# Reading the interface between a minibinder and a helix-hairpin-helix protein

The target, a helix-hairpin-helix domain-containing protein from Paraglaciecola, has this sequence: MMNKYTVAFLFSLSSLLFLPSFLHAAPVKNEASQVKTVKVNINTAHLEELILLPGIGAKKAQSIIEYRTKNGKFKSLNELTEVKGIGSKMLQKLEGRIKLN

The starting design is a 93-residue helical minibinder: SEIRKIIIKAAAKAKLELDPILKEVVKSEGNLEKKAKEAMRLGNEAAEDAAEEAIKALRKGPFSEDEISDHADDISSAITEYLLDEVAKALNQ

Modelled complex:
């Protein structure tokens, strides 16, 4: 086993089977019957919008704003992983809820 | 494992602090949308803070910075999932 945290991660994933929050938050919606899914534009969103994204508190939201201020607008969603505190697993939670424009 | 215990402890502490605050939000005046936004904001802040505490606690242990850095994203993701489930439960009351 190259990564001892893999067991803890897999255990956390199996816990999802006991957490009906996915049933409340995501799988109920029928995209064919929806008018439109609203996404947060990470290049223009203010702090107040960013802090509603899953896992994004005030510190991560400020880091997103600082990153785009210093480096220019995000060119891809994957560029979010360049922001301190946002890795690929956190990005996965954001996919479907964010856009570039 | 000790890493799992630290993560669970940080998440459990965060839940104990978050639960009464969520109850106050659910009982407060306002429509459901306003309450849901406030509850989500509080849950996200709690998750961010708990993940930072867990990572800080891991740095006091025998783990290298590379090991901690490799798993910081996993830690943040797991704690977020746990606490946002608590937010969903509170709003569904």
């Amino acid at each position: 086993m190259m990564n001892k945290y893999t067991v803890a991660f897999l255990f956390s994933l199996s816990s999802l089977l006991f957490l009906p929050s996915f049933l409340h938050a995501a799988p109920v919606k029928n995209e064919a019957s929806q008018v439109k899914t609203v996404k947060v534009n990470i290049n223009t969103a203010h702090l107040e919008e960013l802090i509603l994204l899953p896992g994004i508190g005030a510190k991560k939201a400020q880091s997103i704003i600082e990153y785009r201020t210093k480096n220019g607008k995000f060119k891809s969603l994957n560029e979010l992983t360049e922001v301190k505190g946002i890795g690929s697993k956190m990005l996965q939670k954001l996919e479907g809820r964010i856009k570039l424009n | 494992s000790e890493i799992r215990k630290i993560i669970i402890k940080a998440a459990a502490k965060a839940k104990l602090e978050l639960d009464p605050i969520l109850k106050e939000v659910v009982k407060s005046e306002g429509n459901l949308e306003k309450k849901a936004k406030e509850a989500m904001r509080l849950g996200n802040e709690a998750a961010e803070d708990a993940a930072e505490e867990a990572i800080k606690a891991l740095r006091k242990g025998p783990f290298s910075e590379d090991e901690i850095s490799d798993h910081a994203d996993d830690i943040s993701s797991a704690i977020t999932e746990y606490l946002l489930d608590e937010v969903a439960k509170a709003l569904n009351q």

The site centers on two stretches of the target. Binder helix 2 lies along I51 to K60, which includes the P54-G55-I56-G57 loop. Here the binder's N44, E45 and E48 hydrogen-bond to backbone, and E48 and E52 form salt bridges with target K60 and K59. Helix 3 meets the second stretch, G87 to K93, where the binder's D73 hydrogen-bonds to backbone while D74 and E81 pair with target K89 and K93.

All structures and effects on binding described here come from computation, not experiment.

## 1. E81D

E81D is predicted to bind better than the starting design. On helix 3, the glutamate forms a salt bridge with target K93, and the aspartate keeps it with a side chain one methylene shorter. The binder shifts on the target, so the shorter reach may permit a better overall fit, although the salt bridge alone doesn't explain the gain. This becomes the best design so far.

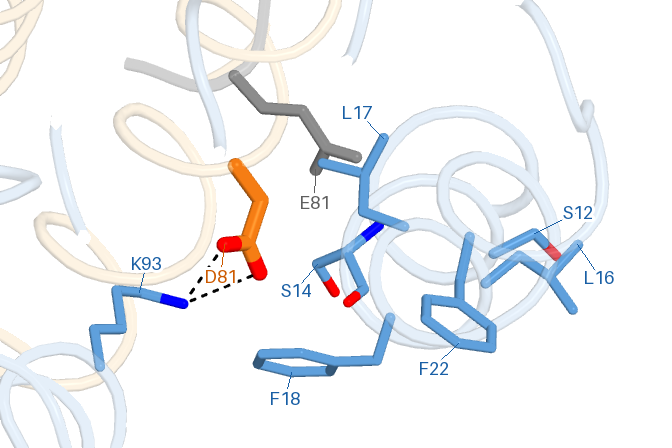
E81D with target K93, L17 and F18 among the residues drawn; the old side chain is gray, the new one orange and the target's residues blue. Each close-up shows one of several predicted models, with close polar atoms joined by dashes; the description keeps to bonds found in a majority of the models.

## 2. R41K+E45K+E48Y

The predicted effect of R41K+E45K+E48Y is strongly negative. In the best design so far, R41 rests against target I51, E45 hydrogen-bonds to the backbone of A58, and E48 to the backbone from G57 to K60. The candidate cannot be placed reliably on the target. Removing two acids from helix 2 beside a lysine-bearing site is a plausible cause, but the three mutations can't be separated here.

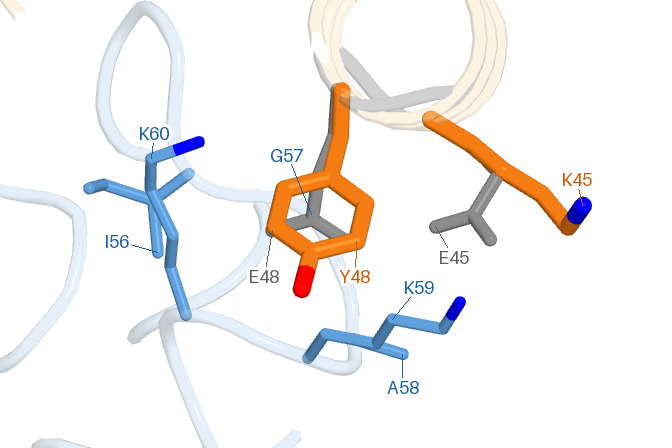
E48Y and E45K laid onto the earlier pose, beside target I56 to K60.

## 3. M40Y+R41S+D74Q

M40Y+R41S+D74Q is predicted to bind worse. The binder's M40 sits against target L52, whereas the tyrosine finds no stable partner. S41 still touches I51, and Q74 still lies against K89 but lacks the charge for the aspartate's salt bridge. The pose shifts and brings binder T80 onto target P54. The lost hydrophobic contact, the lost ion pair or both could be responsible, and the candidate is dropped.

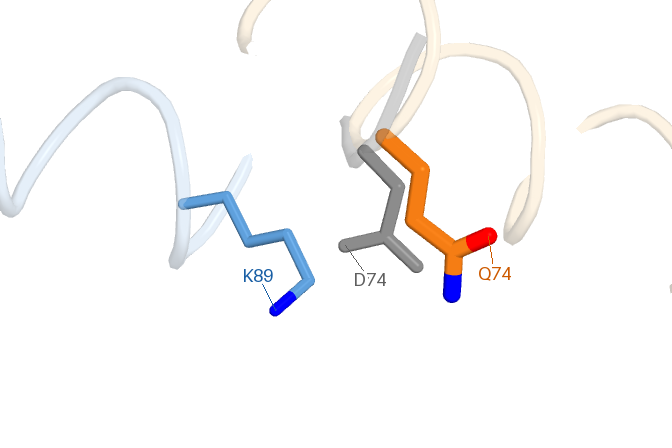
D74Q beside target K89, with the old binder laid onto the new pose.

## 4. E48Q

On its own, E48Q is computed to be highly unfavorable. Glutamine is nearly the size and shape of glutamate, yet the glutamate's hold on the target's G57 to K60 backbone gives way to a complex with no dependable arrangement. This points to the carboxylate. It can accept hydrogen bonds from backbone NH groups on both oxygens, and its charge suits the start of a helix carrying K59 and K60. A neutral amide is a poor substitute.

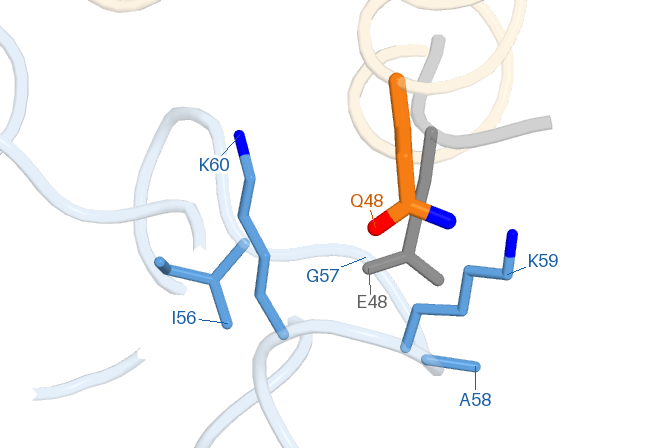
E48Q next to target I56, G57, A58, K59 and K60.

## 5. K5R+E33R+D85I

With K5R+E33R+D85I, predicted binding is essentially unchanged. Binder positions 5, on helix 1, and 33, on helix 2, have no consistent contact with the target before or after. On helix 3, D85 only grazes target S21, while the isoleucine settles against F18 and S21 in a shifted pose. The added hydrophobic contact comes with no net gain, and the best design so far still carries E81D alone.

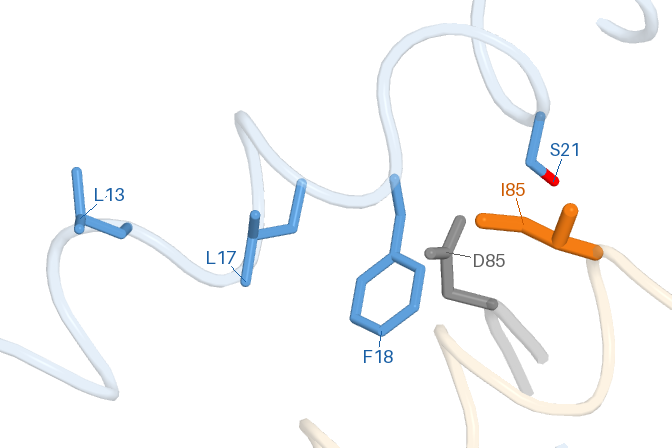
D85I near target L13, L17, F18 and S21.

## 6. E48Y

E48Y is predicted to bind far worse. The glutamate's hydrogen bonds to target G57 through K60 are replaced by no interface that can be trusted. A bulky, neutral phenol presumably can't stand in for a carboxylate against this backbone. This mutation is enough to account for candidate 2, which leaves the effects of R41K and E45K unknown.

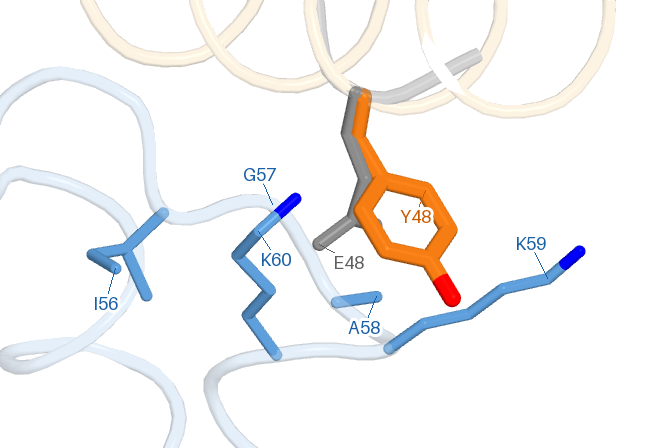
E48Y laid onto the earlier pose, against target I56 to K60.

## 7. R4I+E48Y+D74L

R4I+E48Y+D74L is computed to be very unfavorable. Binder R4 has no lasting target contact to lose, but the tyrosine removes the carboxylate at the G57 to K60 backbone, and leucine can't reproduce the salt bridge between D74 and target K89. No credible pose emerges. Since E48Y does this much alone, we learn little about the other two mutations.

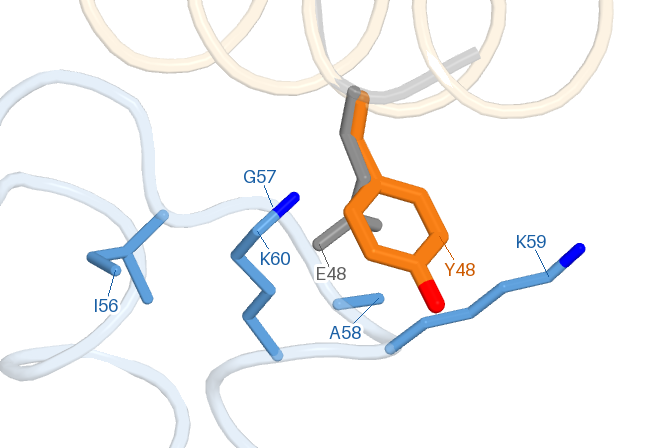
The E48Y mutation of this candidate on the earlier pose, with target I56 to K60.

## 8. R4M+I7F+I8L

For R4M+I7F+I8L, the predicted effect is about neutral. All three positions lie on binder helix 1, and neither the old nor the new side chains engage the target consistently. The pose shifts and binder D73 loses its hydrogen bond to the backbone of target G87, apparently at little net cost. The mutations are not carried forward.

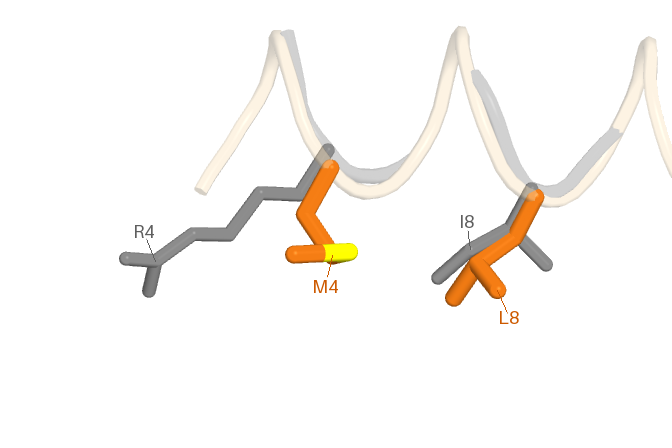
R4M and I8L, with the old binder laid onto the new pose and no target residue close enough to draw.

## 9. I8Q+E48P+A78M

I8Q+E48P+A78M is predicted to bind much worse. Beforehand, binder I8 has no regular partner on the target and A78 just brushes target S14; afterward, the binder's placement is uncertain. Proline is the likeliest cause, since it removes the carboxylate that holds G57 to K60 and may also kink helix 2. The other mutations could contribute.

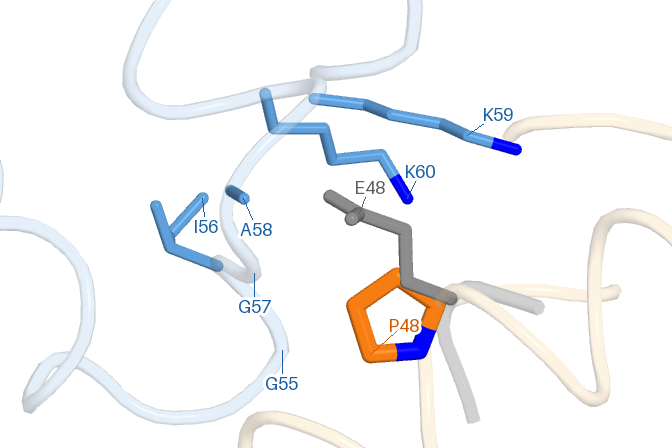
E48P beside the target segment from G55 to K60.

## 10. D73E

D73E has a large negative predicted effect. The aspartate on helix 3 hydrogen-bonds to the backbone of target G87, S88, K89 and M90, much as E48 does at the other stretch. Glutamate keeps the charge, yet the complex no longer has a well-defined pose. Reach therefore seems to matter: backbone groups can't adjust as a lysine side chain can, and an extra methylene probably puts the carboxylate out of register.

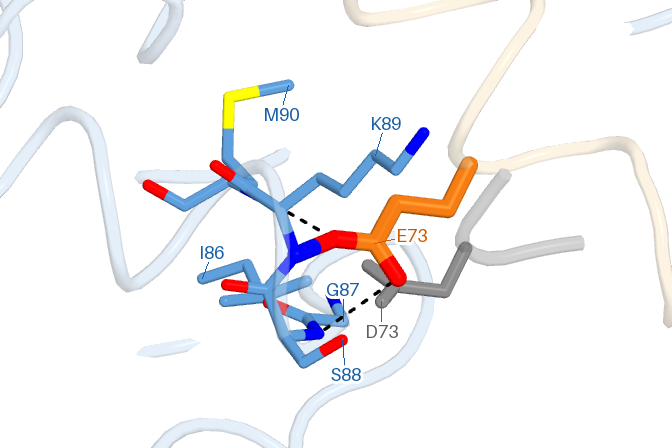
D73E next to target I86, G87, S88, K89 and M90.

## 11. N31S+L32E+Y82I

N31S+L32E+Y82I is computed to be favorable. At the start of binder helix 2, L32 hardly touches target E31, whereas the new glutamate lies against target M2 in a shifted pose. Position 31, in the preceding loop, and position 82, on helix 3, make no persistent target contact with either side chain. The M2 contact may help, as may subtle changes within the binder, but no mutation can be credited alone. All three join E81D in the best design so far.

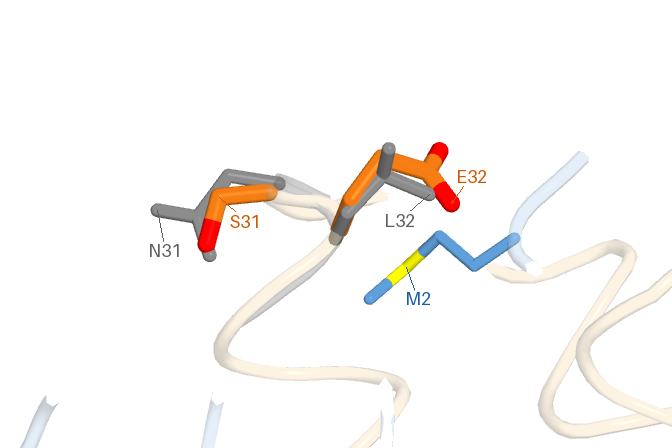
L32E and N31S with target M2, the old binder laid onto the new pose.

## 12. N44S

N44S is predicted to bind far worse than this updated design. The asparagine on helix 2 hydrogen-bonds to the backbone of target I51, L53 and G55 and nestles against P54, G55 and I56. With serine, no reliable binding mode is found. An amide can donate and accept hydrogen bonds across the loop, and a short hydroxyl probably can't span the same groups.

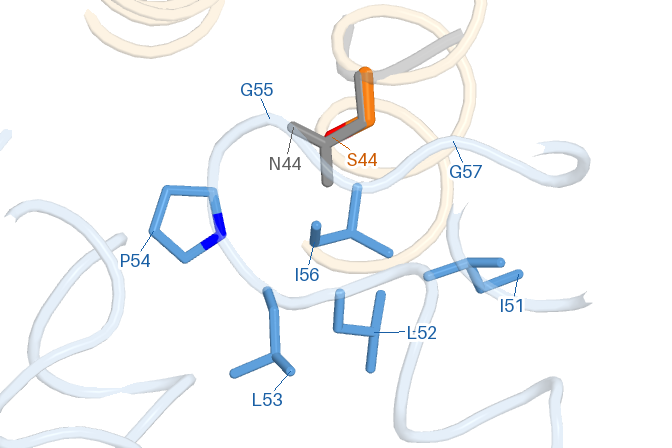
N44S laid onto the earlier pose, beside target I51 to G57.

## 13. E48Y

In this background, the predicted effect of E48Y is again strongly negative. The glutamate here hydrogen-bonds to the backbone of target G57, K59 and K60 and forms a salt bridge with K60. The tyrosine holds no steady contact, and the binder adopts a different pose. The mutations from candidate 11 evidently don't relieve the dependence on E48.

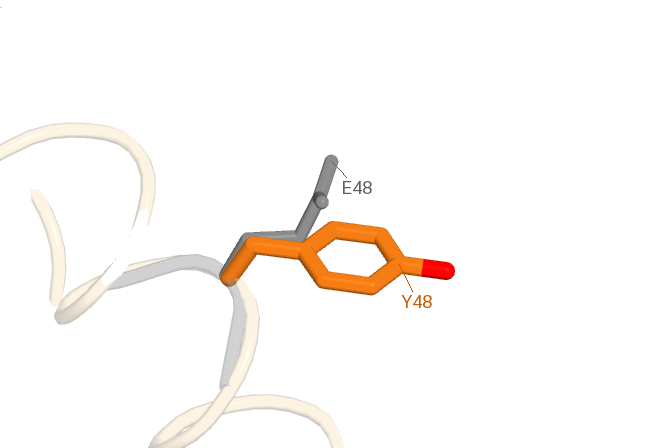
E48Y, with the old binder laid onto the new pose and no target residue within drawing range.

## 14. E33F+E45R+D73R

E33F+E45R+D73R is computed to be highly unfavorable. The binder docks differently, with the previously unengaged position 33 now against target L10. R45 loses the glutamate's hydrogen bond to the A58 backbone, and R73 leaves G87 to M90 for A25. A long, positive side chain at 73 is a likely cause, given that even glutamate is poorly tolerated there, though the other mutations may share the blame.

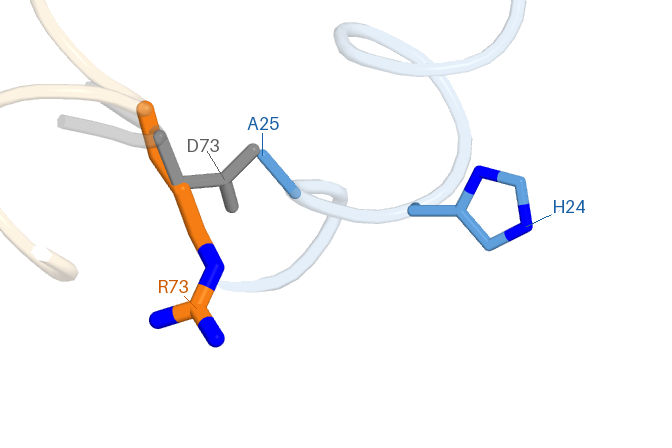
D73R near target H24 and A25, with the old binder laid onto the new pose.

## 15. D81N

D81N is predicted to bind much worse. Asparagine keeps the aspartate's size but can't form its salt bridge with target K93, and the pose becomes uncertain. Both acids tried at this position make that ion pair, so charge appears to be the main requirement and length a refinement.

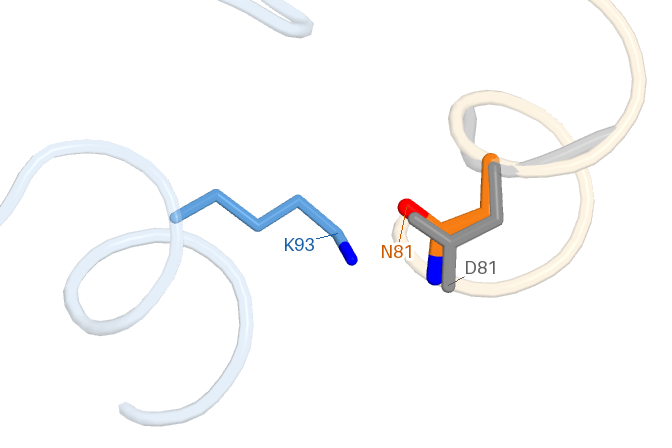
D81N laid onto the earlier pose, with target K93.

## 16. E48G

E48G has a large negative predicted effect. Glycine keeps none of the glutamate's contacts with target G57, K59 and K60. The pose shifts, binder N44 no longer rests on target G55, and binder S77 comes against K89. Since removing the side chain is also so costly, the trouble with other residues here is probably the missing carboxylate more than crowding.

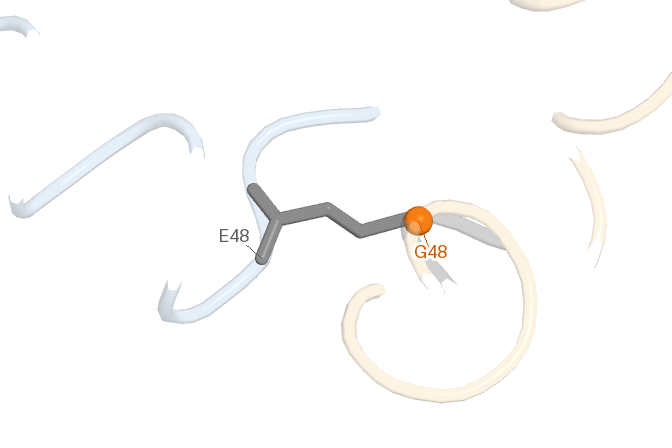
E48G, with the old binder laid onto the new pose and no target residue near enough to show.

## What this target wants from a binder

The best design overall is candidate 11, which carries N31S+L32E+E81D+Y82I and is predicted to bind far better than the start.

Its sequence is: SEIRKIIIKAAAKAKLELDPILKEVVKSEGSEEKKAKEAMRLGNEAAEDAAEEAIKALRKGPFSEDEISDHADDISSAITDILLDEVAKALNQ

Its confidently modelled interface also takes in the target's N-terminal segment. Binder E32, A36 and L91 touch M2, L10 and V7 respectively, M40 reaches F11, and the binder's C-terminal end hydrogen-bonds to the backbone of M2 to K4.

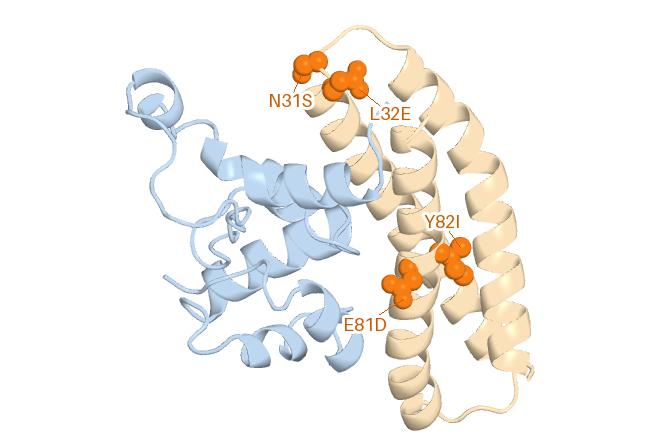
The whole final complex, with the target pale blue, the binder pale orange and side chains that differ from the start as orange spheres.

Above all, the predictions favor polar side chains that fit the target's exposed backbone: asparagine at binder position 44 for I51 to G55, glutamate at 48 for G57 to K60, and aspartate at 73 for G87 to M90. They also favor an acid at 81 facing target K93, preferably aspartate.

Around these, the best design keeps E45 at the target's A58 backbone, E52 and D74 at K59 and K89, and hydrophobic M40 and L84 around L52 and P54. None of these is mutated alone, so their individual importance is less certain. The helix 1 positions in candidates 5 and 8 appear tolerant but show no predicted gain.

The changes to avoid are neutralizing 48 or 81, lengthening 73 and shortening 44. At these positions, even conservative mutations carry a large predicted cost.